# Editing a nanobody against a DUF2630 family protein

The target is a DUF2630 family protein from a Solirubrobacterales bacterium.

Target sequence: MTDERTLDRLLEHLRAQVAEARLLEREGAEPAEVEEHRRLVLRLQQQLAYAVRDLLTPTRRPPSARAIPTT

Starting nanobody, numbered sequentially along the chain: DVQLVESGGGVVQPGGSLRLSCVASGYSIGDSSMGWYRQAPGKEREKVAHIRRFGGISYADSAKGRFTISRDESKNTVYLQMNSLRPEDTAAYYCRAIIPKEDRIYWGQGTLVTVSS

Predicted complex (target, then binder):
Amino acid sequence: MTDERTLDRLLEHLRAQVAEARLLEREGAEPAEVEEHRRLVLRLQQQLAYAVRDLLTPTRRPPSARAIPTT
Amino acid sequence: DVQLVESGGGVVQPGGSLRLSCVASGYSIGDSSMGWYRQAPGKEREKVAHIRRFGGISYADSAKGRFTISRDESKNTVYLQMNSLRPEDTAAYYCRAIIPKEDRIYWGQGTLVTVSS
């Protein structure tokens, strides 16, 4: 289940991939390479959205199966 | 200063193997995505393999099943293991680093691979 460390790792990963995609576009990388990075950014954004929603979902599962939010 | 230095190129017979190394200095490779590119005479530079900061790996179709990219953060080095080499693999091979924190892409000087009888 989602916890604060998982969310922080996803955010770090997403920031890095956005920065890499921007760098590749600016430096004129091959369109296929830029598209590969854009697809990864979109997948990470989706993973982040699910992780946030999972963290905010009212508890319907046993408490032992879910990390307690610290925010 | 960031530097990427490739080594391990040479002359090898078809079917042979080589391992290329790219030693990075001036930064930790854990902060970058790394890749191998090659350029044969008269041709455009093309991707061979890429390893992302967080573990994703991709290969060109021409490399799949024959080449393996890996990294060793303790040696600040990225490798390309090339097996079952063919004459069409003859090229200069270049290491590339994408370093978001520096807002820069770096290239090495290249190492020459020749596959011939």
């Amino acid at each position: 289940m989602t916890d604060e460390r998982t969310l922080d790792r996803l955010l770090e990963h997403l920031r890095a991939q956005v920065a890499e995609a921007r760098l590749l576009e600016r430096e004129g990388a091959e369109p296929a390479e830029v598209e590969e990075h854009r697809r990864l950014v979109l997948r990470l954004q989706q993973q982040l959205a699910y992780a946030v929603r999972d963290l905010l979902t009212p508890t319907r599962r046993p408490p032992s199966a879910r990390a307690i939010p610290t925010t | 200063d960031v530097q990427l230095v490739e080594s391990g190129g040479g002359v090898v017979q078809p079917g042979g193997s080589l391992r290329l190394s790219c030693v990075a200095s001036g930064y930790s490779i854990g902060d970058s995505s790394m890749g191998w590119y090659r350029q044969a005479p008269g041709k455009e530079r093309e991707k061979v393999a890429h390893i992302r900061r967080f573990g994703g790996i991709s290969y060109a179709d021409s490399a799949k099943g024959r080449f393996t990219i890996s990294r060793d953060e303790s040696k600040n080095t990225v490798y390309l293991q090339m097996n079952s080499l063919r004459p069409e693999d003859t090229a200069a091979y270049y290491c590339r680093a994408i370093i978001p924190k520096e807002d820069r892409i770096y290239w090495g000087q290249g190492t020459l691979v020749t596959v011939s009888s």

All structures and binding changes here come from a model's predictions, not from measurements.

## Mutant 1

Changing binder arginine 52 to tyrosine, phenylalanine 54 to serine and arginine 104 to serine is predicted to weaken binding greatly. In the starting design, Arg52 forms a salt bridge with target Glu36, hydrogen-bonds to His37 and rests on Leu40. Phe54 lies against target Glu12 and His13, while Arg104 grazes Leu23. The mutant cannot be placed reliably, and no single edit can be blamed.

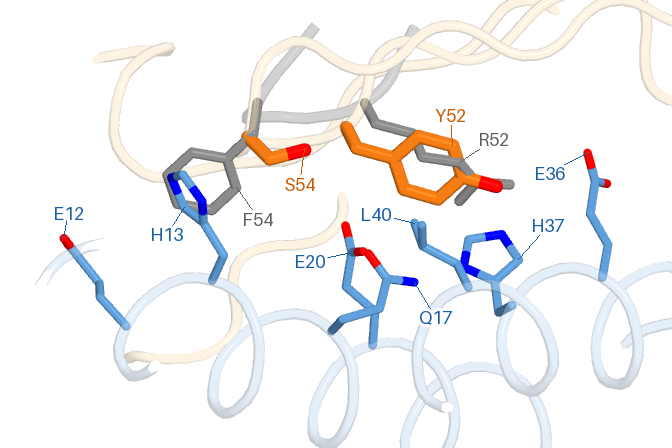
Arginine 52 to tyrosine and phenylalanine 54 to serine, with old side chains gray, new ones orange and target residues, including His13 and Glu36, blue. Only one of the repeated predictions is pictured each time, with dashes for its possible hydrogen bonds; some don't hold up in repeat predictions, and the text doesn't count them.

## Mutant 2

With lysine replacing arginine 96, the binder scores below the incumbent, still the starting design. Arg96 forms a salt bridge with target Glu33. Lysine keeps the charge, but its contacts are uncertain, so charge alone seems insufficient in this background.

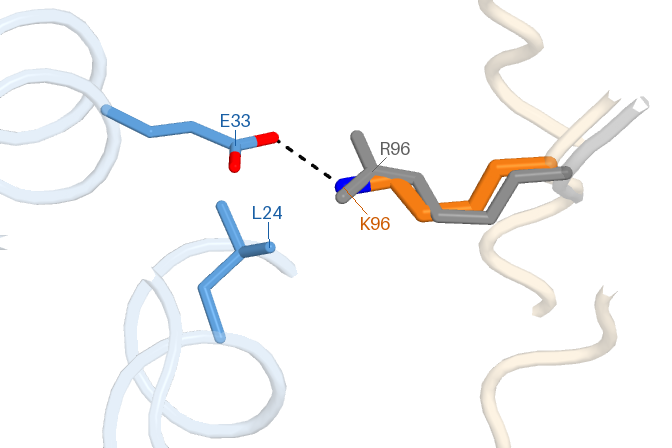
Arginine 96 to lysine, beside target Leu24 and Glu33.

## Mutant 3

Editing arginine 96 to tyrosine puts the binder far below the incumbent. No dependable pose emerges, but a neutral ring cannot form the salt bridge with target Glu33, which plausibly contributes.

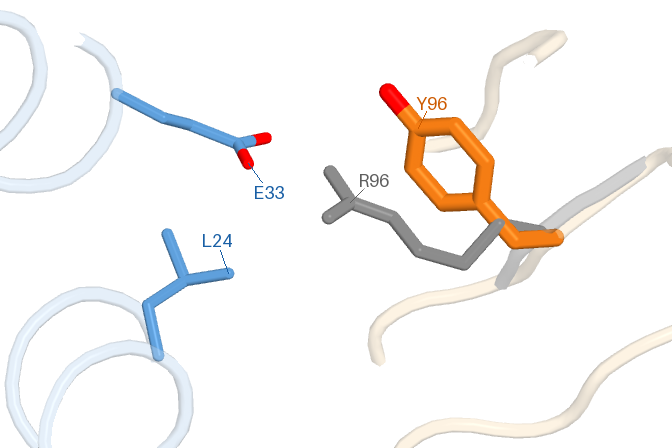
Arginine 96 to tyrosine, overlaid on the incumbent's pose with target Leu24 and Glu33.

## Mutant 4

Together, phenylalanine 54 to histidine and arginine 96 to lysine are predicted to weaken binding sharply. The edits alter both the ring against target Glu12 and His13 and the partner of target Glu33. The drop exceeds that for lysine alone, though the complex is too uncertain to show why.

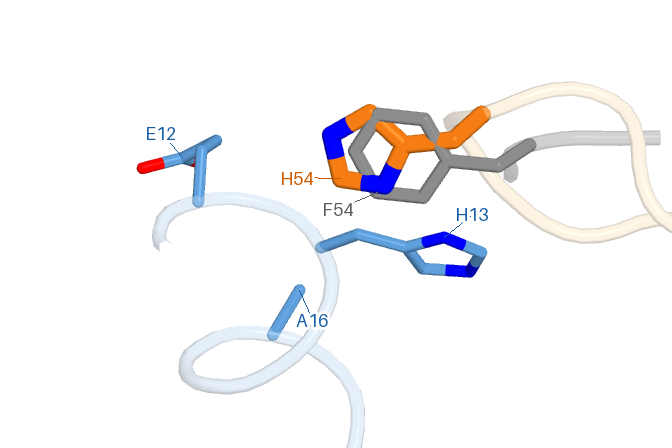
Phenylalanine 54 to histidine, near target Glu12, His13 and Ala16.

## Mutant 5

A mutant combining serine 33 to histidine, serine 58 to tyrosine and arginine 96 to lysine scores far below the incumbent. The serines hydrogen-bond to target Glu20 and Glu36, respectively. Bulky rings may disrupt those short links and add to the cost of the lysine, but the new contacts are unresolved.

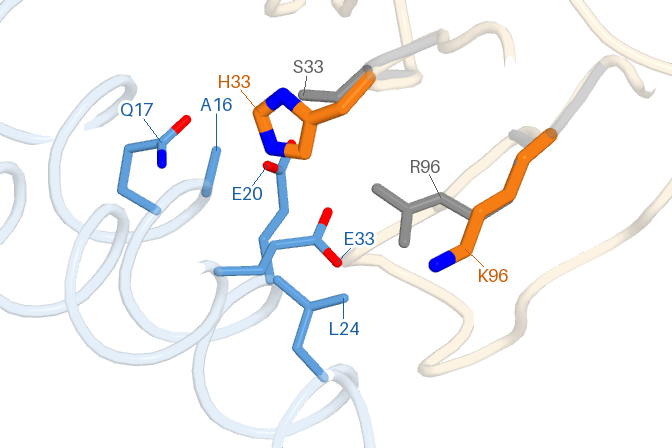
Serine 33 to histidine and arginine 96 to lysine, overlaid on the incumbent's pose near target Glu20 and Glu33.

## Mutant 6

Changing arginine 52 to aspartate, arginine 53 to threonine and phenylalanine 54 to histidine is predicted to strengthen binding. Position 52 gives up target Glu36, His37 and Leu40 to pack against and hydrogen-bond with His13. Thr53 loses the arginine's salt bridge to target Glu12 and only skims Ala16 and Glu20. His54 preserves the ring packing on target Glu12 and His13 and adds a hydrogen bond to the His13 backbone.

Polar contacts focused on target His13 may outweigh the lost salt bridges, though no edit is tested alone. All three carry forward.

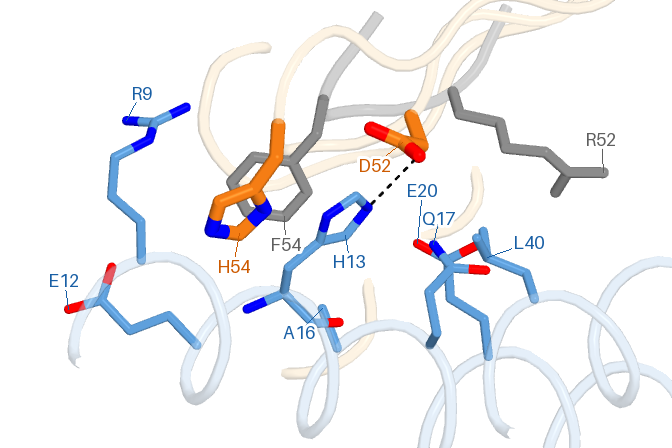
Arginine 52 to aspartate and phenylalanine 54 to histidine, with target Glu12, His13 and Leu40.

## Mutant 7

Serine 33 to lysine scores below the new incumbent. The longer side chain leaves target Glu20 for a salt bridge with Glu33 and a hydrogen bond and packing with His37. Binder His50 gains packing on target Glu33, but binder Asp52 and Ser58 lose their holds on His13 and Glu36. The new contacts apparently do not repay those losses.

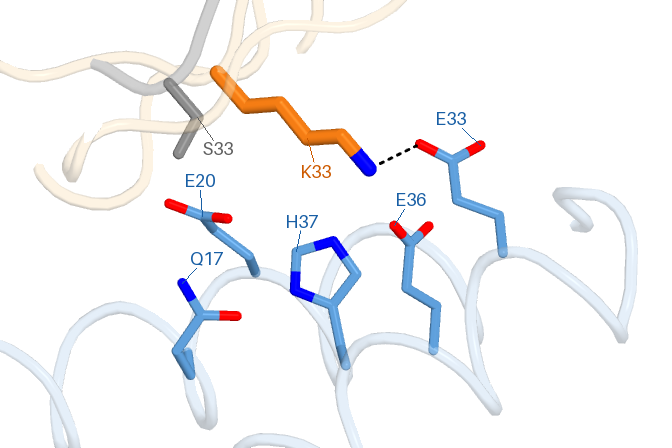
Serine 33 to lysine, among target Glu20, Glu33 and His37.

## Mutant 8

Trimming aspartate 52 to glycine is predicted to weaken binding. Without a side chain, the position loses its hydrogen bond and packing with target His13 and finds no lasting substitute, suggesting that this contact matters.

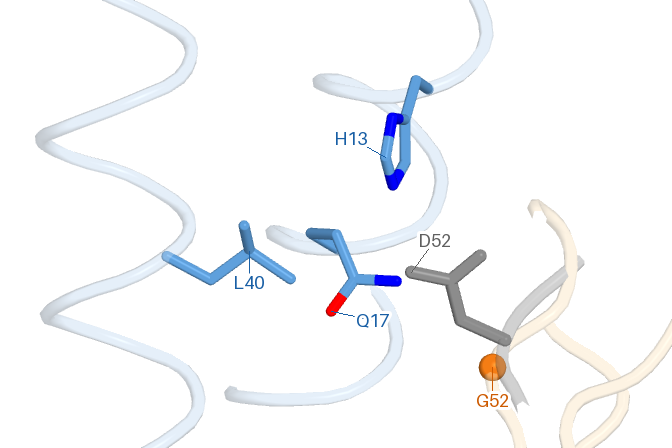
Aspartate 52 to glycine, near target His13, Gln17 and Leu40.

## Mutant 9

Arginine 96 to lysine, made in the current incumbent, scores above it and is kept. The salt bridge with target Glu33 persists. Elsewhere, the binder's Ser33 backbone gains a hydrogen bond to target Glu20, while binder His54 and Pro100 settle against Arg9 and Ala19, respectively. The same edit lost in mutant 2, so the shorter cation may suit the interface only once positions 52 to 54 are remodelled.

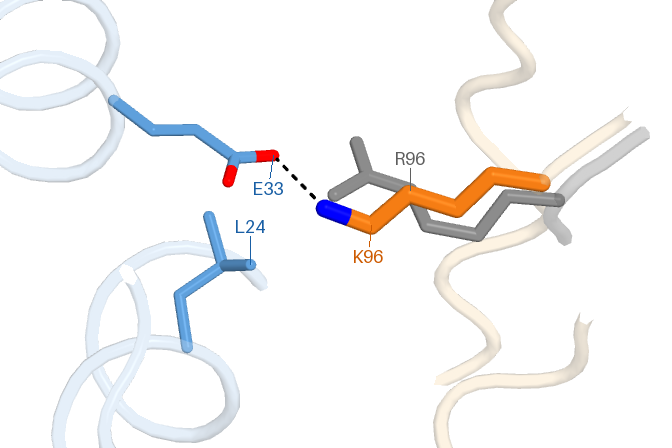
Arginine 96 to lysine, with target Leu24 and Glu33.

## Mutant 10

Histidine 50 to phenylalanine leaves predicted binding essentially unchanged. A glancing contact with target His37 becomes fuller packing, binder Thr53 meets target Ala16, and binder Glu44 is no longer near the like-charged target Glu30. These apparent gains do not explain the flat result, and His50 stays.

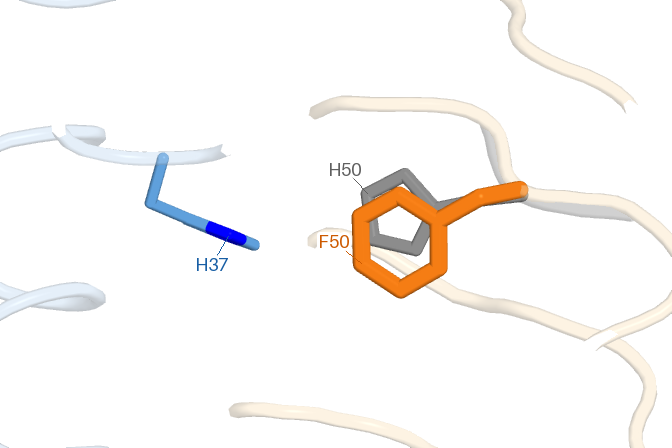
Histidine 50 to phenylalanine, beside target His37.

## Mutant 11

The pairing of glycine 56 to valine and isoleucine 99 to valine is predicted to strengthen binding. Gly56 has no stable partner, whereas Val56 presses against target Leu40. Position 99 only brushes target Leu23 either way. The added hydrophobic contact is a plausible reason, although the edits are not separated. Both enter the incumbent.

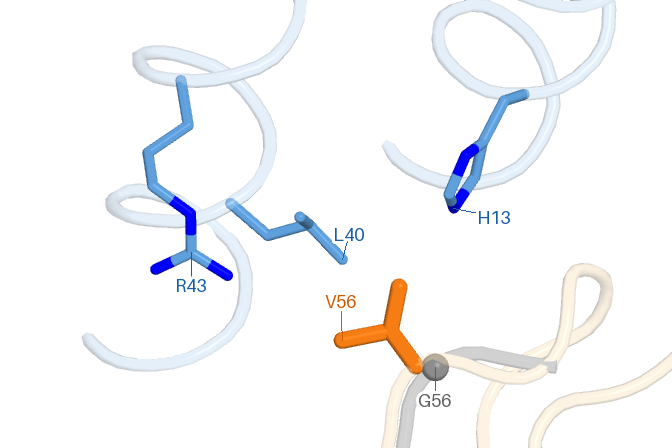
Glycine 56 to valine, near target His13, Leu40 and Arg43.

## Mutant 12

With threonine 53 to aspartate and serine 58 to asparagine, the mutant scores below the incumbent. Thr53 touches the target lightly, but Asp53 brings a negative charge close to target Glu20. Asn58 loses the serine's hydrogen bond to target Glu36. Repulsion, the missing bond or both could be responsible.

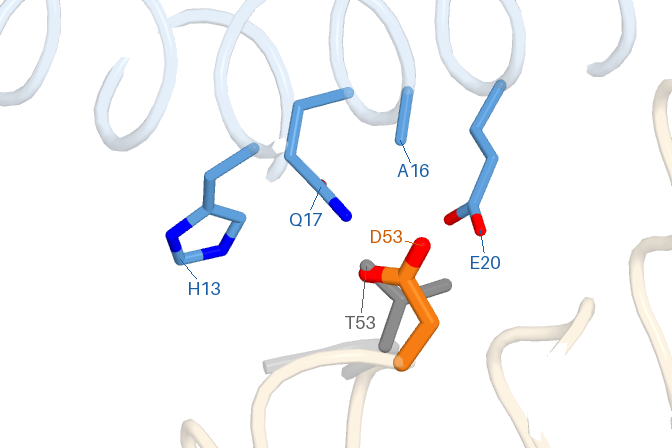
Threonine 53 to aspartate, with target His13, Ala16, Gln17 and Glu20.

## Mutant 13

Combining aspartate 52 to phenylalanine, lysine 96 to arginine and proline 100 to alanine is predicted to weaken binding substantially. Phe52 abandons target His13 for Glu36, His37 and Leu40, and binder Val56 loses Leu40, perhaps displaced by the ring. Arg96 still pairs with target Glu33, while Ala100 keeps target Ala19 but loses Glu20. A new hydrogen bond from binder Thr53 to target Gln17 evidently cannot compensate.

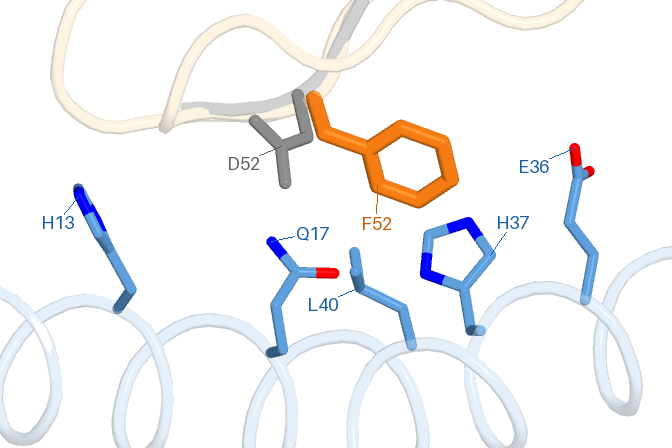
Aspartate 52 to phenylalanine, among target His13, Glu36, His37 and Leu40.

## Mutant 14

Serine 58 to tyrosine scores about level with the incumbent and is not kept. The hydrogen bond to target Glu36 gives way to faint contact with Glu36 and Leu40. That bond therefore seems dispensable, or the ring offsets its loss.

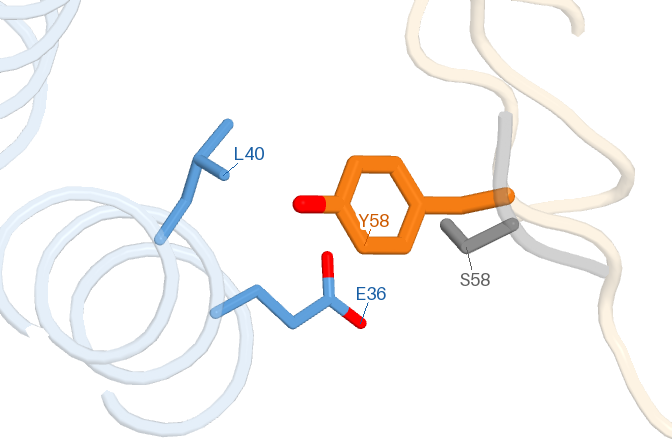
Serine 58 to tyrosine, beside target Glu36 and Leu40.

## Mutant 15

Changing serine 32 to histidine, histidine 54 to tyrosine and valine 99 to methionine gives a mutant scoring far below the incumbent. His32 loses a marginal contact with target Glu20. Tyr54 still covers target Glu12 and His13, and Met99, like valine, grazes Leu23. Binder Tyr37 gains packing on target Glu33, but the Ser33 backbone loses its hydrogen bond to target Glu20. These modest shifts do not fully explain so large a drop.

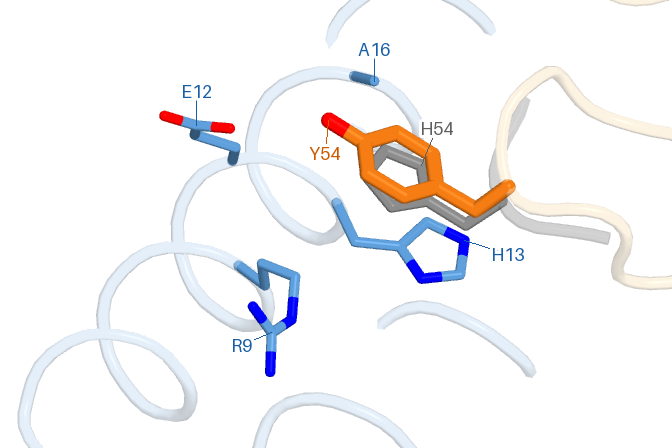
Histidine 54 to tyrosine, near target Arg9, Glu12, His13 and Ala16.

## Mutant 16

Aspartate 31 to glutamate and serine 32 to glutamate are jointly predicted to weaken binding. Position 31 engages the target in neither form, and position 32 loses its light touch on target Glu20. The contacts say little, though extra negative charge may be unwelcome near this acidic surface.

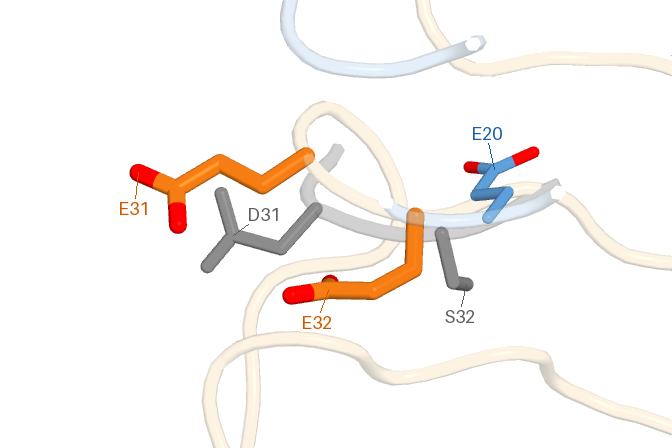
Aspartate 31 to glutamate and serine 32 to glutamate, with target Glu20.

## Mutant 17

The combination of aspartate 52 to asparagine, valine 56 to isoleucine and lysine 96 to leucine scores far below the incumbent. The replaced residues hold target His13, Leu40 and Glu33, respectively, and the mutant has no trustworthy pose. Leucine cannot form a salt bridge, a likely cost, but the other edits may contribute.

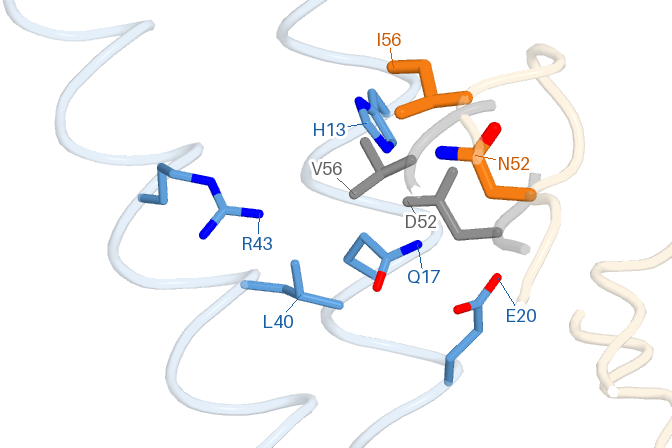
Aspartate 52 to asparagine and valine 56 to isoleucine, near target His13 and Leu40.

## The resulting design

Mutant 11 is the best overall. It carries Asp52, Thr53, His54, Val56, Lys96 and Val99 and scores far above the start, with moderate confidence in its predicted interface.

Final sequence: DVQLVESGGGVVQPGGSLRLSCVASGYSIGDSSMGWYRQAPGKEREKVAHIDTHGVISYADSAKGRFTISRDESKNTVYLQMNSLRPEDTAAYYCKAIVPKEDRIYWGQGTLVTVSS

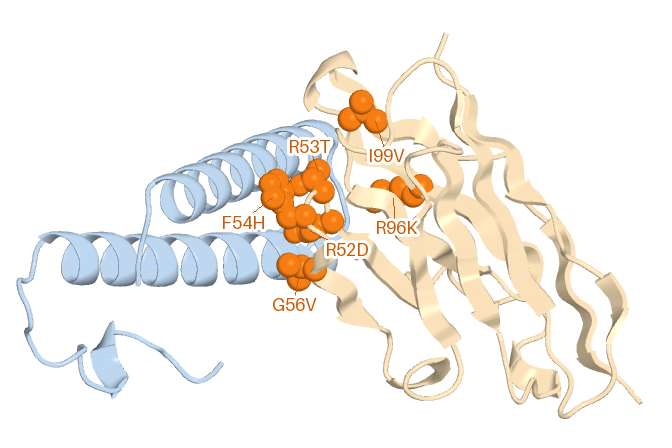
The final complex, with the target pale blue, the binder pale orange and side chains that differ from the start as orange spheres.

## What this target wants

On this helical, glutamate-rich surface, the predictions favor a short polar side chain at binder position 52 and a compact ring at 54, with Asp52 and His54 both meeting target His13. They also favor a small hydrophobic residue at 56 against target Leu40, although Val56 arrives together with Val99. Position 96 fares best with a positive charge facing target Glu33: arginine in the starting background, lysine after 52 to 54 change.

Unchanged binder residues carry the rest of the modelled interface. Ser33 and Tyr37 hydrogen-bond to target Glu20 and Glu33, while Lys47 and Asp103 form salt bridges with target Glu36 and Arg26. Nonpolar Ile98, Pro100 and Ile105 lie along the target from Ala19 to Glu27. Binder positions 50 and 58 accept the aromatic replacements tried without gain.

The predictions disfavor lysine at 33 and glycine at 52. Less directly, from combined edits, they argue against large rings at 52 and added acids at 32 or 53, near target Glu20. Every mutant lacking the positive charge at 96 scores far below its incumbent.